How does a small protein hold on to a surface that is greasy in the middle and charged around the edges? That is the problem posed by this target, an anticodon-binding domain-containing protein of the Met/Val/Leu/Ile-tRNA synthetase family from Candidatus Lokiarchaeota. Its helices offer leucine, isoleucine, phenylalanine and tryptophan side chains, with lysines and a few acids scattered among them. A binder has to bury oil against oil while keeping its own charges in suitable company. Everything here, structures and outcomes alike, is computed; nothing has been measured.

The target's sequence is: MIDLFFDFSDLTKYKDEGGLKDIFNECREKLTLLLHPIAPHTTEEIWELLGKKEFISLANWPSYNGSLLTVENEFKWKLMGNTVDDISSIKLATKKDKLKHISIIIAASWKFKFYSLLMSLIEKSKNQGEIMKKIMQHDEFKIYAKFINQTTAKILKNIGKYPKYTLSSEEEYQFFKEMIPIIKKKFNCPINIVLESNSEENKASQSLPGRPAIVIK

The binder is a 66-residue minibinder, essentially two helices joined by a short loop, and it starts as: HNNSDDDKELLRLMFIHMVLMRELKALIRELVRRIRTGNYTDEQAYRIMKQMIVVIDAAREVRSRM

Predicted starting complex, target first:
Amino acid sequence: MIDLFFDFSDLTKYKDEGGLKDIFNECREKLTLLLHPIAPHTTEEIWELLGKKEFISLANWPSYNGSLLTVENEFKWKLMGNTVDDISSIKLATKKDKLKHISIIIAASWKFKFYSLLMSLIEKSKNQGEIMKKIMQHDEFKIYAKFINQTTAKILKNIGKYPKYTLSSEEEYQFFKEMIPIIKKKFNCPINIVLESNSEENKASQSLPGRPAIVIK
Amino acid sequence: HNNSDDDKELLRLMFIHMVLMRELKALIRELVRRIRTGNYTDEQAYRIMKQMIVVIDAAREVRSRM
């Protein structure tokens, strides 16, 4: 952000005192205030803000390119919330007061290809036998047939629980890298983001697109 | 007594703040790019800066409530 502030501020030498001076100075002042550290608010204050219709509907702000309310951002929000819930559940089950390390294990790239194919096939048929036949036409999936069959059955039993939209493998990895400060703030421990292909953890095989495996030590 | 819903809402605010900061960075980059290459009108630059103000004001409000 600070580099972009300087890039923006340098634009003043390319503008005279014309009609854009006032709005340029307003942007610079507001950017300066935004870069100023602020104190955290209580959970109750944040909850009240989130419950307000005006805040939840950022559409009342003229951000008309819609980038804030995209399918991608809604997916990322649920992914983050579900991941935090999974960590909390494992923490509660282990009865540990302090966590030493959290590993978030992103599903292998072949699982993203499999999931994309599965979702497209489900749009045409909900018959597991027909779906499996079409998936197994792809040689790369044959070595994973047991996992694919079990996962397909699980998804068909509760289609609405599994989103059609997902990030790519690289996008999910980068998203969790960006989320490390937030997760670290909540759980106060080191966070590691790894690909399933680079993990020796037994739990890594349980990972799916949008459902990373969680290992807590 | 259950604080898990309160914690989820804090994480939601932190995520919204991150999204707003990403949007702001994109707007600044686009404005800088257009001005440096001469590919803009005054109205286009004005619109981008008005949008920056909206996003900045939203981001500051979200942060003040964290």

In the starting model, helix 1 of the binder runs from the target's Trp77 and Lys186 region to its Leu4 and Leu11, and helix 2 lies along the target's Ile23, Cys27 and Leu34. Each mutant below is compared with the parent, the best design so far.

For predicted binding to the target, is the isoleucine 16 to glutamate mutant an upgrade or a downgrade? An upgrade, and a large one, so it becomes the parent. Ile16, on helix 1, hardly meets the target's Leu50 and Leu58. In the new model the binder shifts, and Glu16 lies against the target's Ile182 and forms a salt bridge with its Lys185. Pairing an acid with a lysine probably helps, though the shift changes other contacts too.

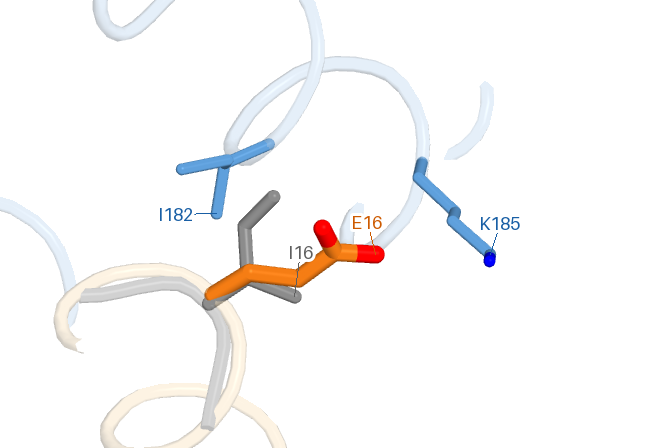
Isoleucine 16 to glutamate, with the old side chain in gray, the new one in orange and the target's Ile182 and Lys185 in blue. Only one of the repeated predictions is pictured each time, with dashes for its possible hydrogen bonds; the text goes by what most predictions agree on, which may be fewer bonds.

Does replacing leucine 11 with alanine weaken predicted binding? Yes, it does, and the parent stays. Leu11, on helix 1, rests on the target's Leu68 and Asn73. Ala11 has no steady contact with the target. The likely reason is size: alanine is too short to fill the space leucine occupied.

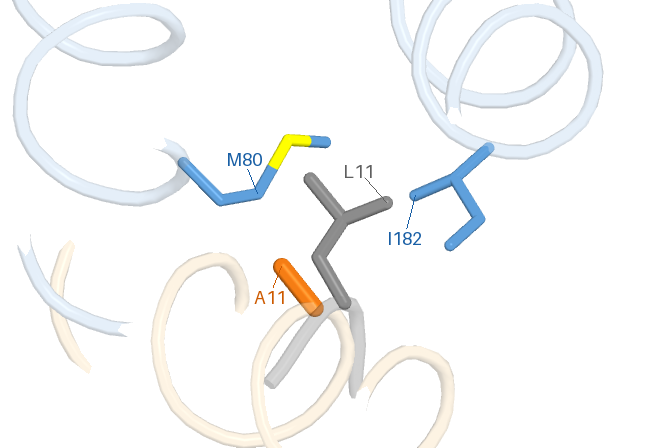
Leucine 11 to alanine, shown with the target's Met80 and Ile182.

Helix 2 carries Met49. We would like to know whether the methionine 49 to leucine mutant should be considered a predicted downgrade from the parent. No, it is essentially a lateral move, and the parent is kept. Met49 touches the target's Phe8, Leu20, Ile23, Phe24 and Cys27; Leu49 keeps all of these but Leu20. One greasy side chain stands in for another, which may be why little changes.

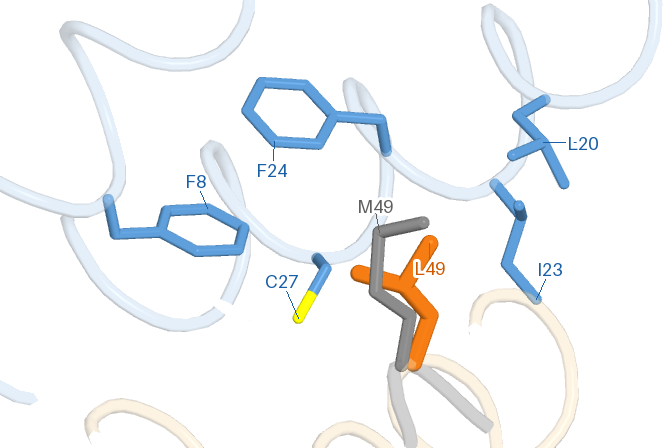
Methionine 49 to leucine, shown with the target's Phe8, Leu20, Ile23, Phe24 and Cys27.

Is the arginine 63 to glutamine mutant a predicted upgrade or a downgrade? Neither; it is a sideways move, and the parent stays. Near the end of helix 2, Arg63 hydrogen-bonds to the backbone of the target's Leu34 and touches Leu34 and Trp61. Gln63 keeps the hydrogen bond and the Trp61 contact. A positive charge seems unnecessary here, since a neutral polar side chain does much the same work.

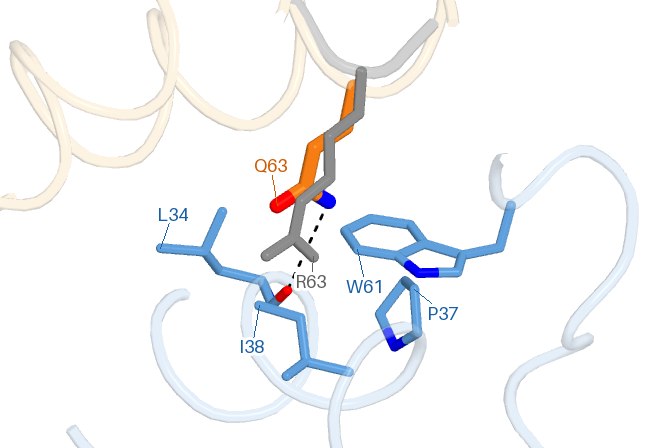
Arginine 63 to glutamine, shown with the target's Leu34, Pro37, Ile38 and Trp61.

Does replacing isoleucine 56 with phenylalanine weaken predicted binding? Yes, so the parent is unchanged. Ile56, on helix 2, sits against the target's Lys30, Leu31 and Leu34. Phe56 still meets Lys30 and Leu34 but loses Leu31, and nearby Met49 loses Phe8. The bulkier ring is plausibly a poorer fit, even though it is just as greasy.

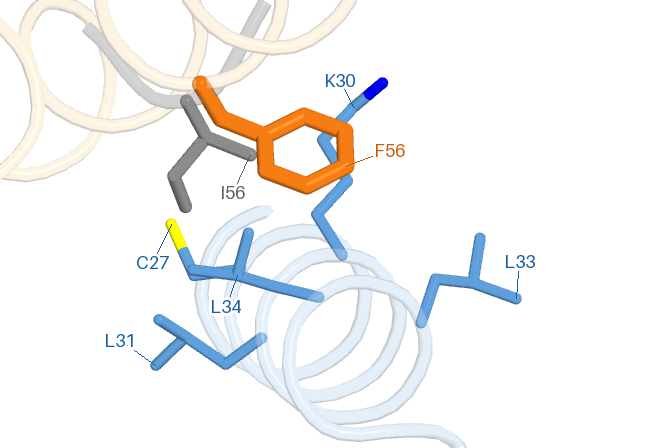
Isoleucine 56 to phenylalanine, shown with the target's Cys27, Lys30, Leu31, Leu33 and Leu34.

Should the glutamate 61 to tyrosine mutant be considered a predicted downgrade from the parent? No, an upgrade, and it becomes the new parent. Glu61, on helix 2, has no steady contact with the target, whereas Tyr61 rests on the target's Tyr64. An aromatic side chain suits an aromatic neighbor, which may explain part of the gain. The binder also shifts, and salt bridges appear from Asp7 to the target's Lys186 and from Arg12 to its Glu74.

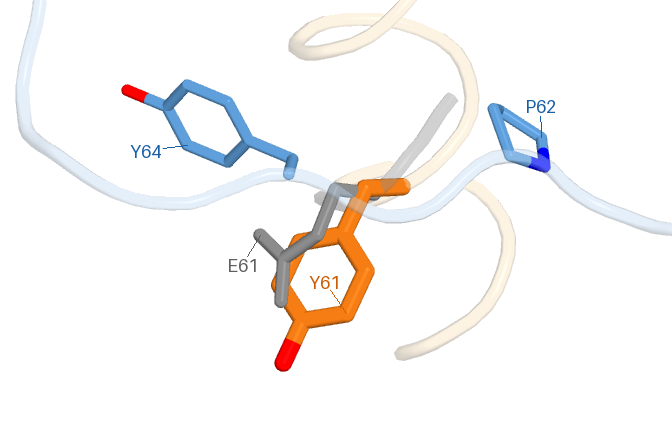
Glutamate 61 to tyrosine, shown with the target's Pro62 and Tyr64.

Now two replacements arrive together: lysine 8 to glutamate on helix 1 and tyrosine 61 to aspartate on helix 2. Is this mutant a predicted upgrade or a downgrade? A downgrade, by a wide margin, so the parent stays. Lys8 has only slight contact with the target's Trp77 and Asp85, and Glu8 has none. Asp61 loses Tyr64. The salt bridges of Asp7 and Arg12 vanish as well. Placing an acid near Asp85 and removing an aromatic ring both look unhelpful, but the pair cannot be separated.

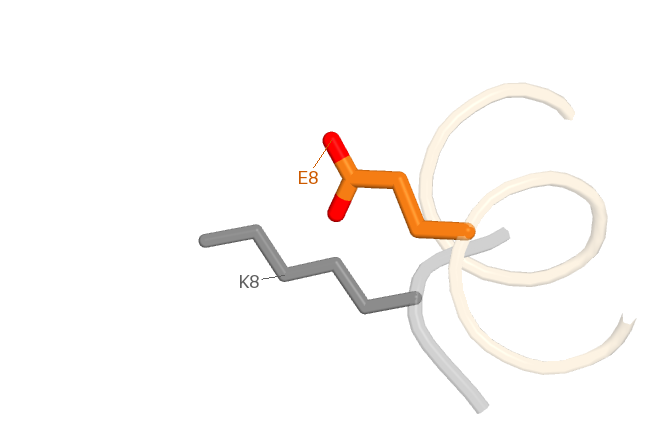
Lysine 8 to glutamate, from the mutant that also carries tyrosine 61 to aspartate; no target residue lies close enough to be drawn.

Does combining leucine 20 to valine, on helix 1, with aspartate 42 to isoleucine, on helix 2, weaken predicted binding? Yes, and the parent is kept. Leu20 touches the target's Leu68, while the shorter Val20 loses it. Asp42 touches the target's Leu20; Ile42 keeps that and adds Glu17 and Gly18. The extra contacts do not rescue the mutant, perhaps because a greasy side chain gains little beside a charged glutamate. Neither replacement can be blamed alone.

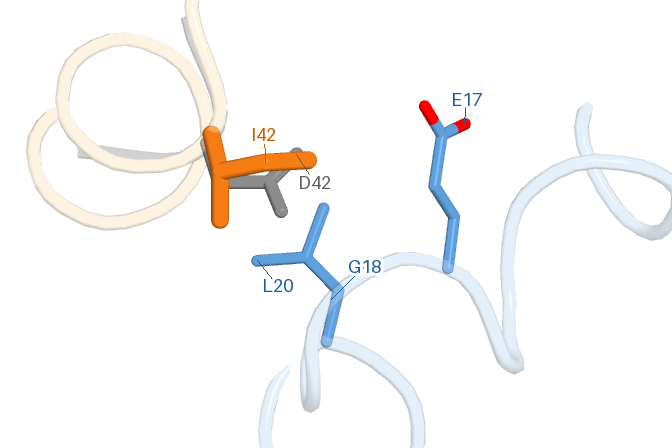
Aspartate 42 to isoleucine, from the mutant that also carries leucine 20 to valine, shown with the target's Glu17, Gly18 and Leu20.

What of leucine 11 to tryptophan together with isoleucine 56 to methionine: should this mutant be considered a predicted downgrade from the parent? Yes, a severe one, and the parent stays. Leu11 now rests on the target's Trp77; Trp11 meets Lys76 and Phe175 instead. Met56 keeps all of Ile56's contacts and adds Cys27. The binder shifts, and the salt bridges of Asp7 and Arg12 are lost. The large tryptophan may force that shift, but the two replacements were not tested apart.

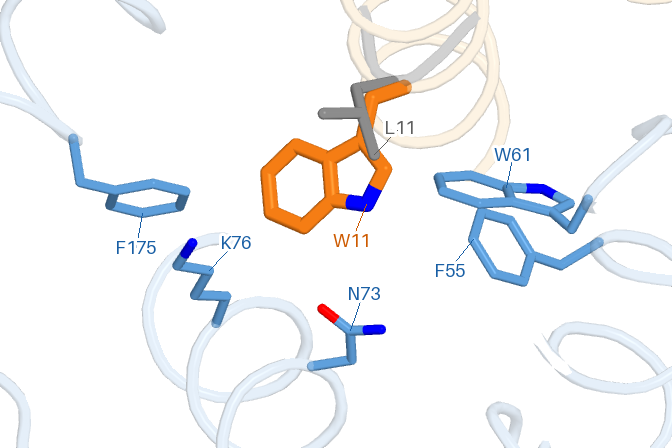
Leucine 11 to tryptophan, from the mutant that also carries isoleucine 56 to methionine, shown with the target's Phe55, Trp61, Asn73, Lys76 and Phe175.

Is the arginine 60 to glutamate mutant a predicted upgrade or a downgrade? A downgrade, and a large one; the parent is retained. Arg60, on helix 2, lies across the target's Leu33, Leu34, Trp61 and Pro62. Glu60 keeps only Leu34, adding a hydrogen bond to its backbone. The shorter, acidic side chain probably covers too little of this greasy surface.

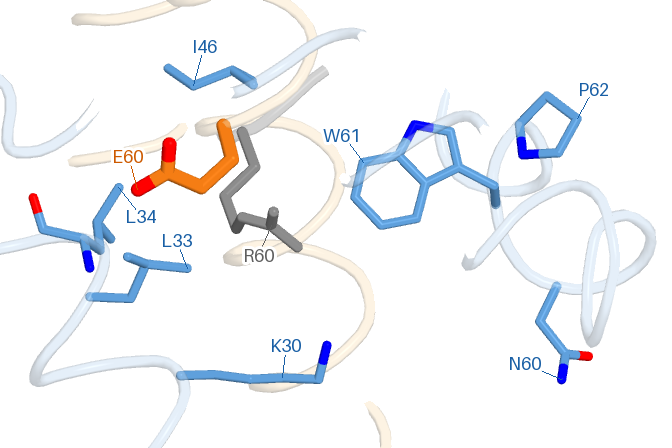
Arginine 60 to glutamate, shown with the target's Lys30, Leu33, Leu34, Ile46, Asn60, Trp61 and Pro62.

Does joining valine 32 to arginine, on helix 1, with arginine 63 to glutamine, on helix 2, weaken predicted binding? No, it strengthens it, and this mutant becomes the parent. Val32 touches the target's Asp7 and Leu11; Arg32 keeps both and adds a hydrogen bond to the backbone of Asp7. Gln63 touches Trp61 and hydrogen-bonds to Leu34's backbone, where Arg63 had lost steady contact. Since the glutamine alone was neutral in an earlier parent, Arg32 beside an acid is a reasonable candidate for the gain, though not a proven one.

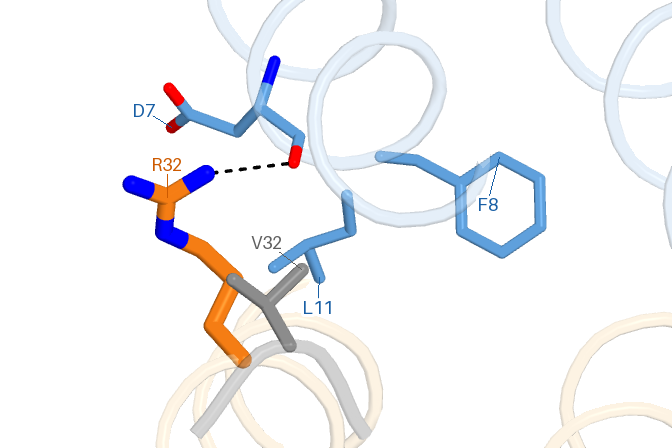
Valine 32 to arginine, from the mutant that also carries arginine 63 to glutamine, shown with the target's Asp7, Phe8 and Leu11.

On helix 1, arginine 12 becomes histidine and glutamate 16 becomes lysine. Should this mutant be considered a predicted downgrade from the parent? Yes, a large one, and the parent stays. Arg12 forms a salt bridge with the target's Glu74 and lies on Trp77. His12 stays at Trp77, with a hydrogen bond, but loses Glu74. Lys16 only grazes Leu69, which Glu16 had touched firmly. Losing the charge pair probably hurts, though the share of each replacement is unknown.

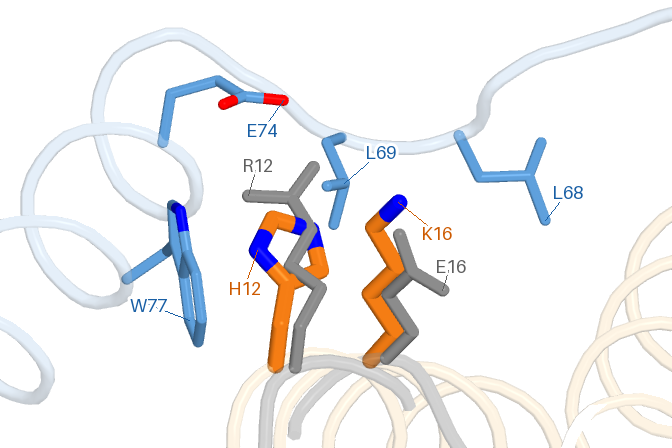
Arginine 12 to histidine and glutamate 16 to lysine, shown with the target's Leu68, Leu69, Glu74 and Trp77.

Next come methionine 52 to leucine and isoleucine 53 to arginine, neighbors on helix 2. Is this mutant a predicted upgrade or a downgrade? A downgrade, again large, so the parent stands. Leu52 keeps Met52's contacts with the target's Phe8 and Cys27. Ile53 touches Ile23, Glu26, Cys27 and Lys30; Arg53 gains a salt bridge with Glu26 but loses Ile23 and Cys27. The new charge pair apparently does not repay the lost greasy contact, if Arg53 is indeed the cause.

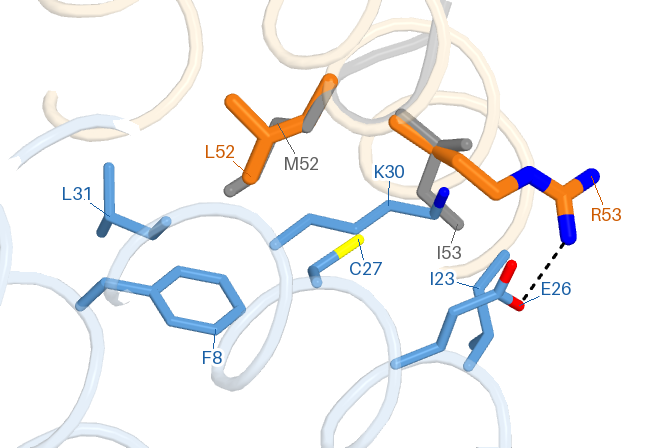
Methionine 52 to leucine and isoleucine 53 to arginine, shown with the target's Phe8, Ile23, Glu26, Cys27, Lys30 and Leu31.

Does replacing arginine 60 with leucine weaken predicted binding? Yes, it does, and the parent is kept. Arg60 now touches the target's Leu33, Leu34 and Pro62 and hydrogen-bonds to the backbone of Asn60. Leu60 keeps the greasy contacts, even adding Trp61, but cannot make a side-chain hydrogen bond. That missing bond is a likely part of the cost.

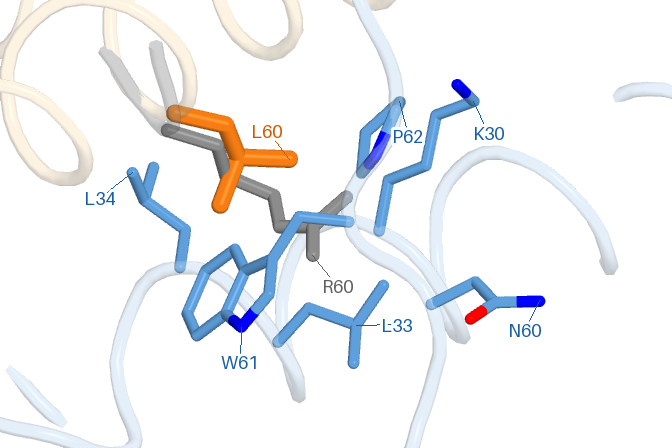
Arginine 60 to leucine, shown with the target's Lys30, Leu33, Leu34, Asn60, Trp61 and Pro62.

Helix 1 takes two replacements, methionine 14 to isoleucine and leucine 24 to arginine. Should this mutant be considered a predicted downgrade from the parent? Yes, by a large margin, and the parent remains. Met14 touches the target's Ile182 and Lys185, and Leu24 touches its Leu31. For the mutant, the modelling settles on no trustworthy arrangement, so there are no new contacts to interpret, and this pair alone does not say which change matters.

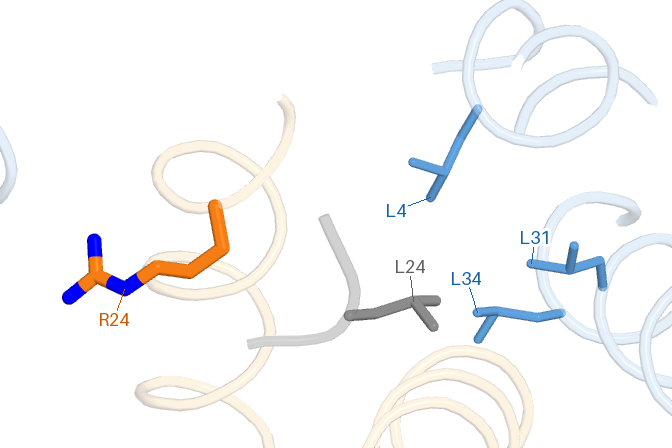
Leucine 24 to arginine, from the mutant that also carries methionine 14 to isoleucine, shown with the target's Leu4, Leu31 and Leu34.

Does leucine 24 to arginine, by itself, weaken predicted binding? Yes, severely, and the parent stays. Once more the model gives no dependable placement. Arg24 is therefore enough to cause a large predicted loss, while the effect of Ile14 remains unknown. A charged side chain is probably out of place where Leu24 meets the target's Leu31.

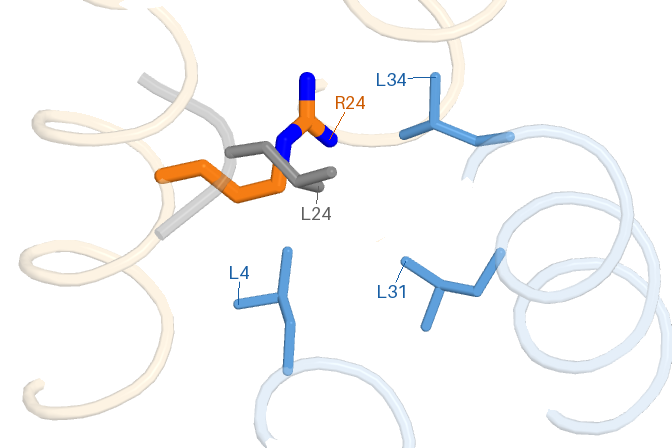
Leucine 24 to arginine as a single replacement, shown with the target's Leu4, Leu31 and Leu34.

Is the tyrosine 46 to isoleucine mutant a predicted upgrade or a downgrade? Neither; it is about level, so the parent is kept. Tyr46, on helix 2, touches the target's Leu20 and Ile23, and so does Ile46. Greasy contact seems to be what counts here, with no clear need for an aromatic ring.

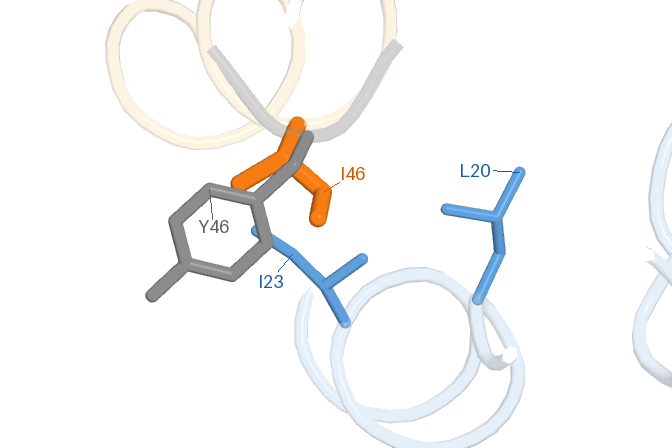
Tyrosine 46 to isoleucine, shown with the target's Leu20 and Ile23.

The best design is thus the parent that carries Glu16, Arg32, Tyr61 and Gln63, predicted to be far better than the start: HNNSDDDKELLRLMFEHMVLMRELKALIRELRRRIRTGNYTDEQAYRIMKQMIVVIDAARYVQSRM

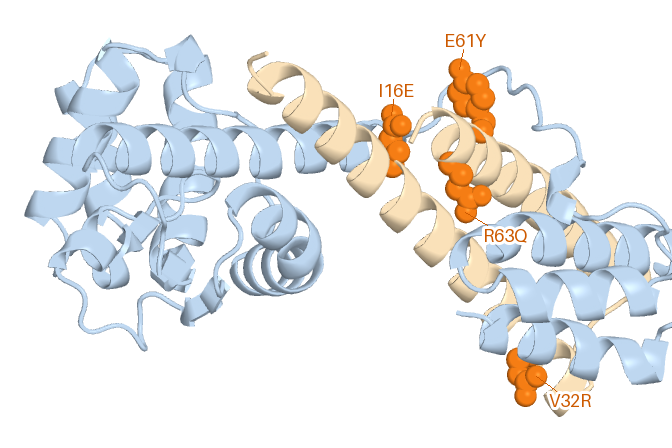
The whole final complex, with the target in pale blue, the binder in pale orange and the side chains that differ from the start as orange spheres.

So what does this target want from a binder? The predictions favor a greasy core of well-fitted side chains. On helix 1, position 11 favors leucine: alanine falls short, and tryptophan fares badly, though only in company. Leu24 should stay greasy, because arginine there is very costly. On helix 2, isoleucine suits position 56 better than phenylalanine, and position 53 probably wants isoleucine too. Positions 46 and 49 are more forgiving, provided they remain greasy.

Around that core, polar groups need matching partners. Glutamate at 16 is strongly favored over isoleucine; it first pairs with the target's Lys185, but in the final model it rests on Leu69. Arg12 pairs with Glu74, and Arg32 probably helps beside Asp7. Arg60 does two jobs, covering greasy surface and hydrogen-bonding to Asn60's backbone, and neither glutamate nor leucine replaces it. Tyrosine at 61 is favored for meeting Tyr64, while position 63 accepts arginine or glutamine.

What is best avoided is charge pressed into the greasy core, side chains too short to reach or too bulky to fit, and the loss of existing charge pairs.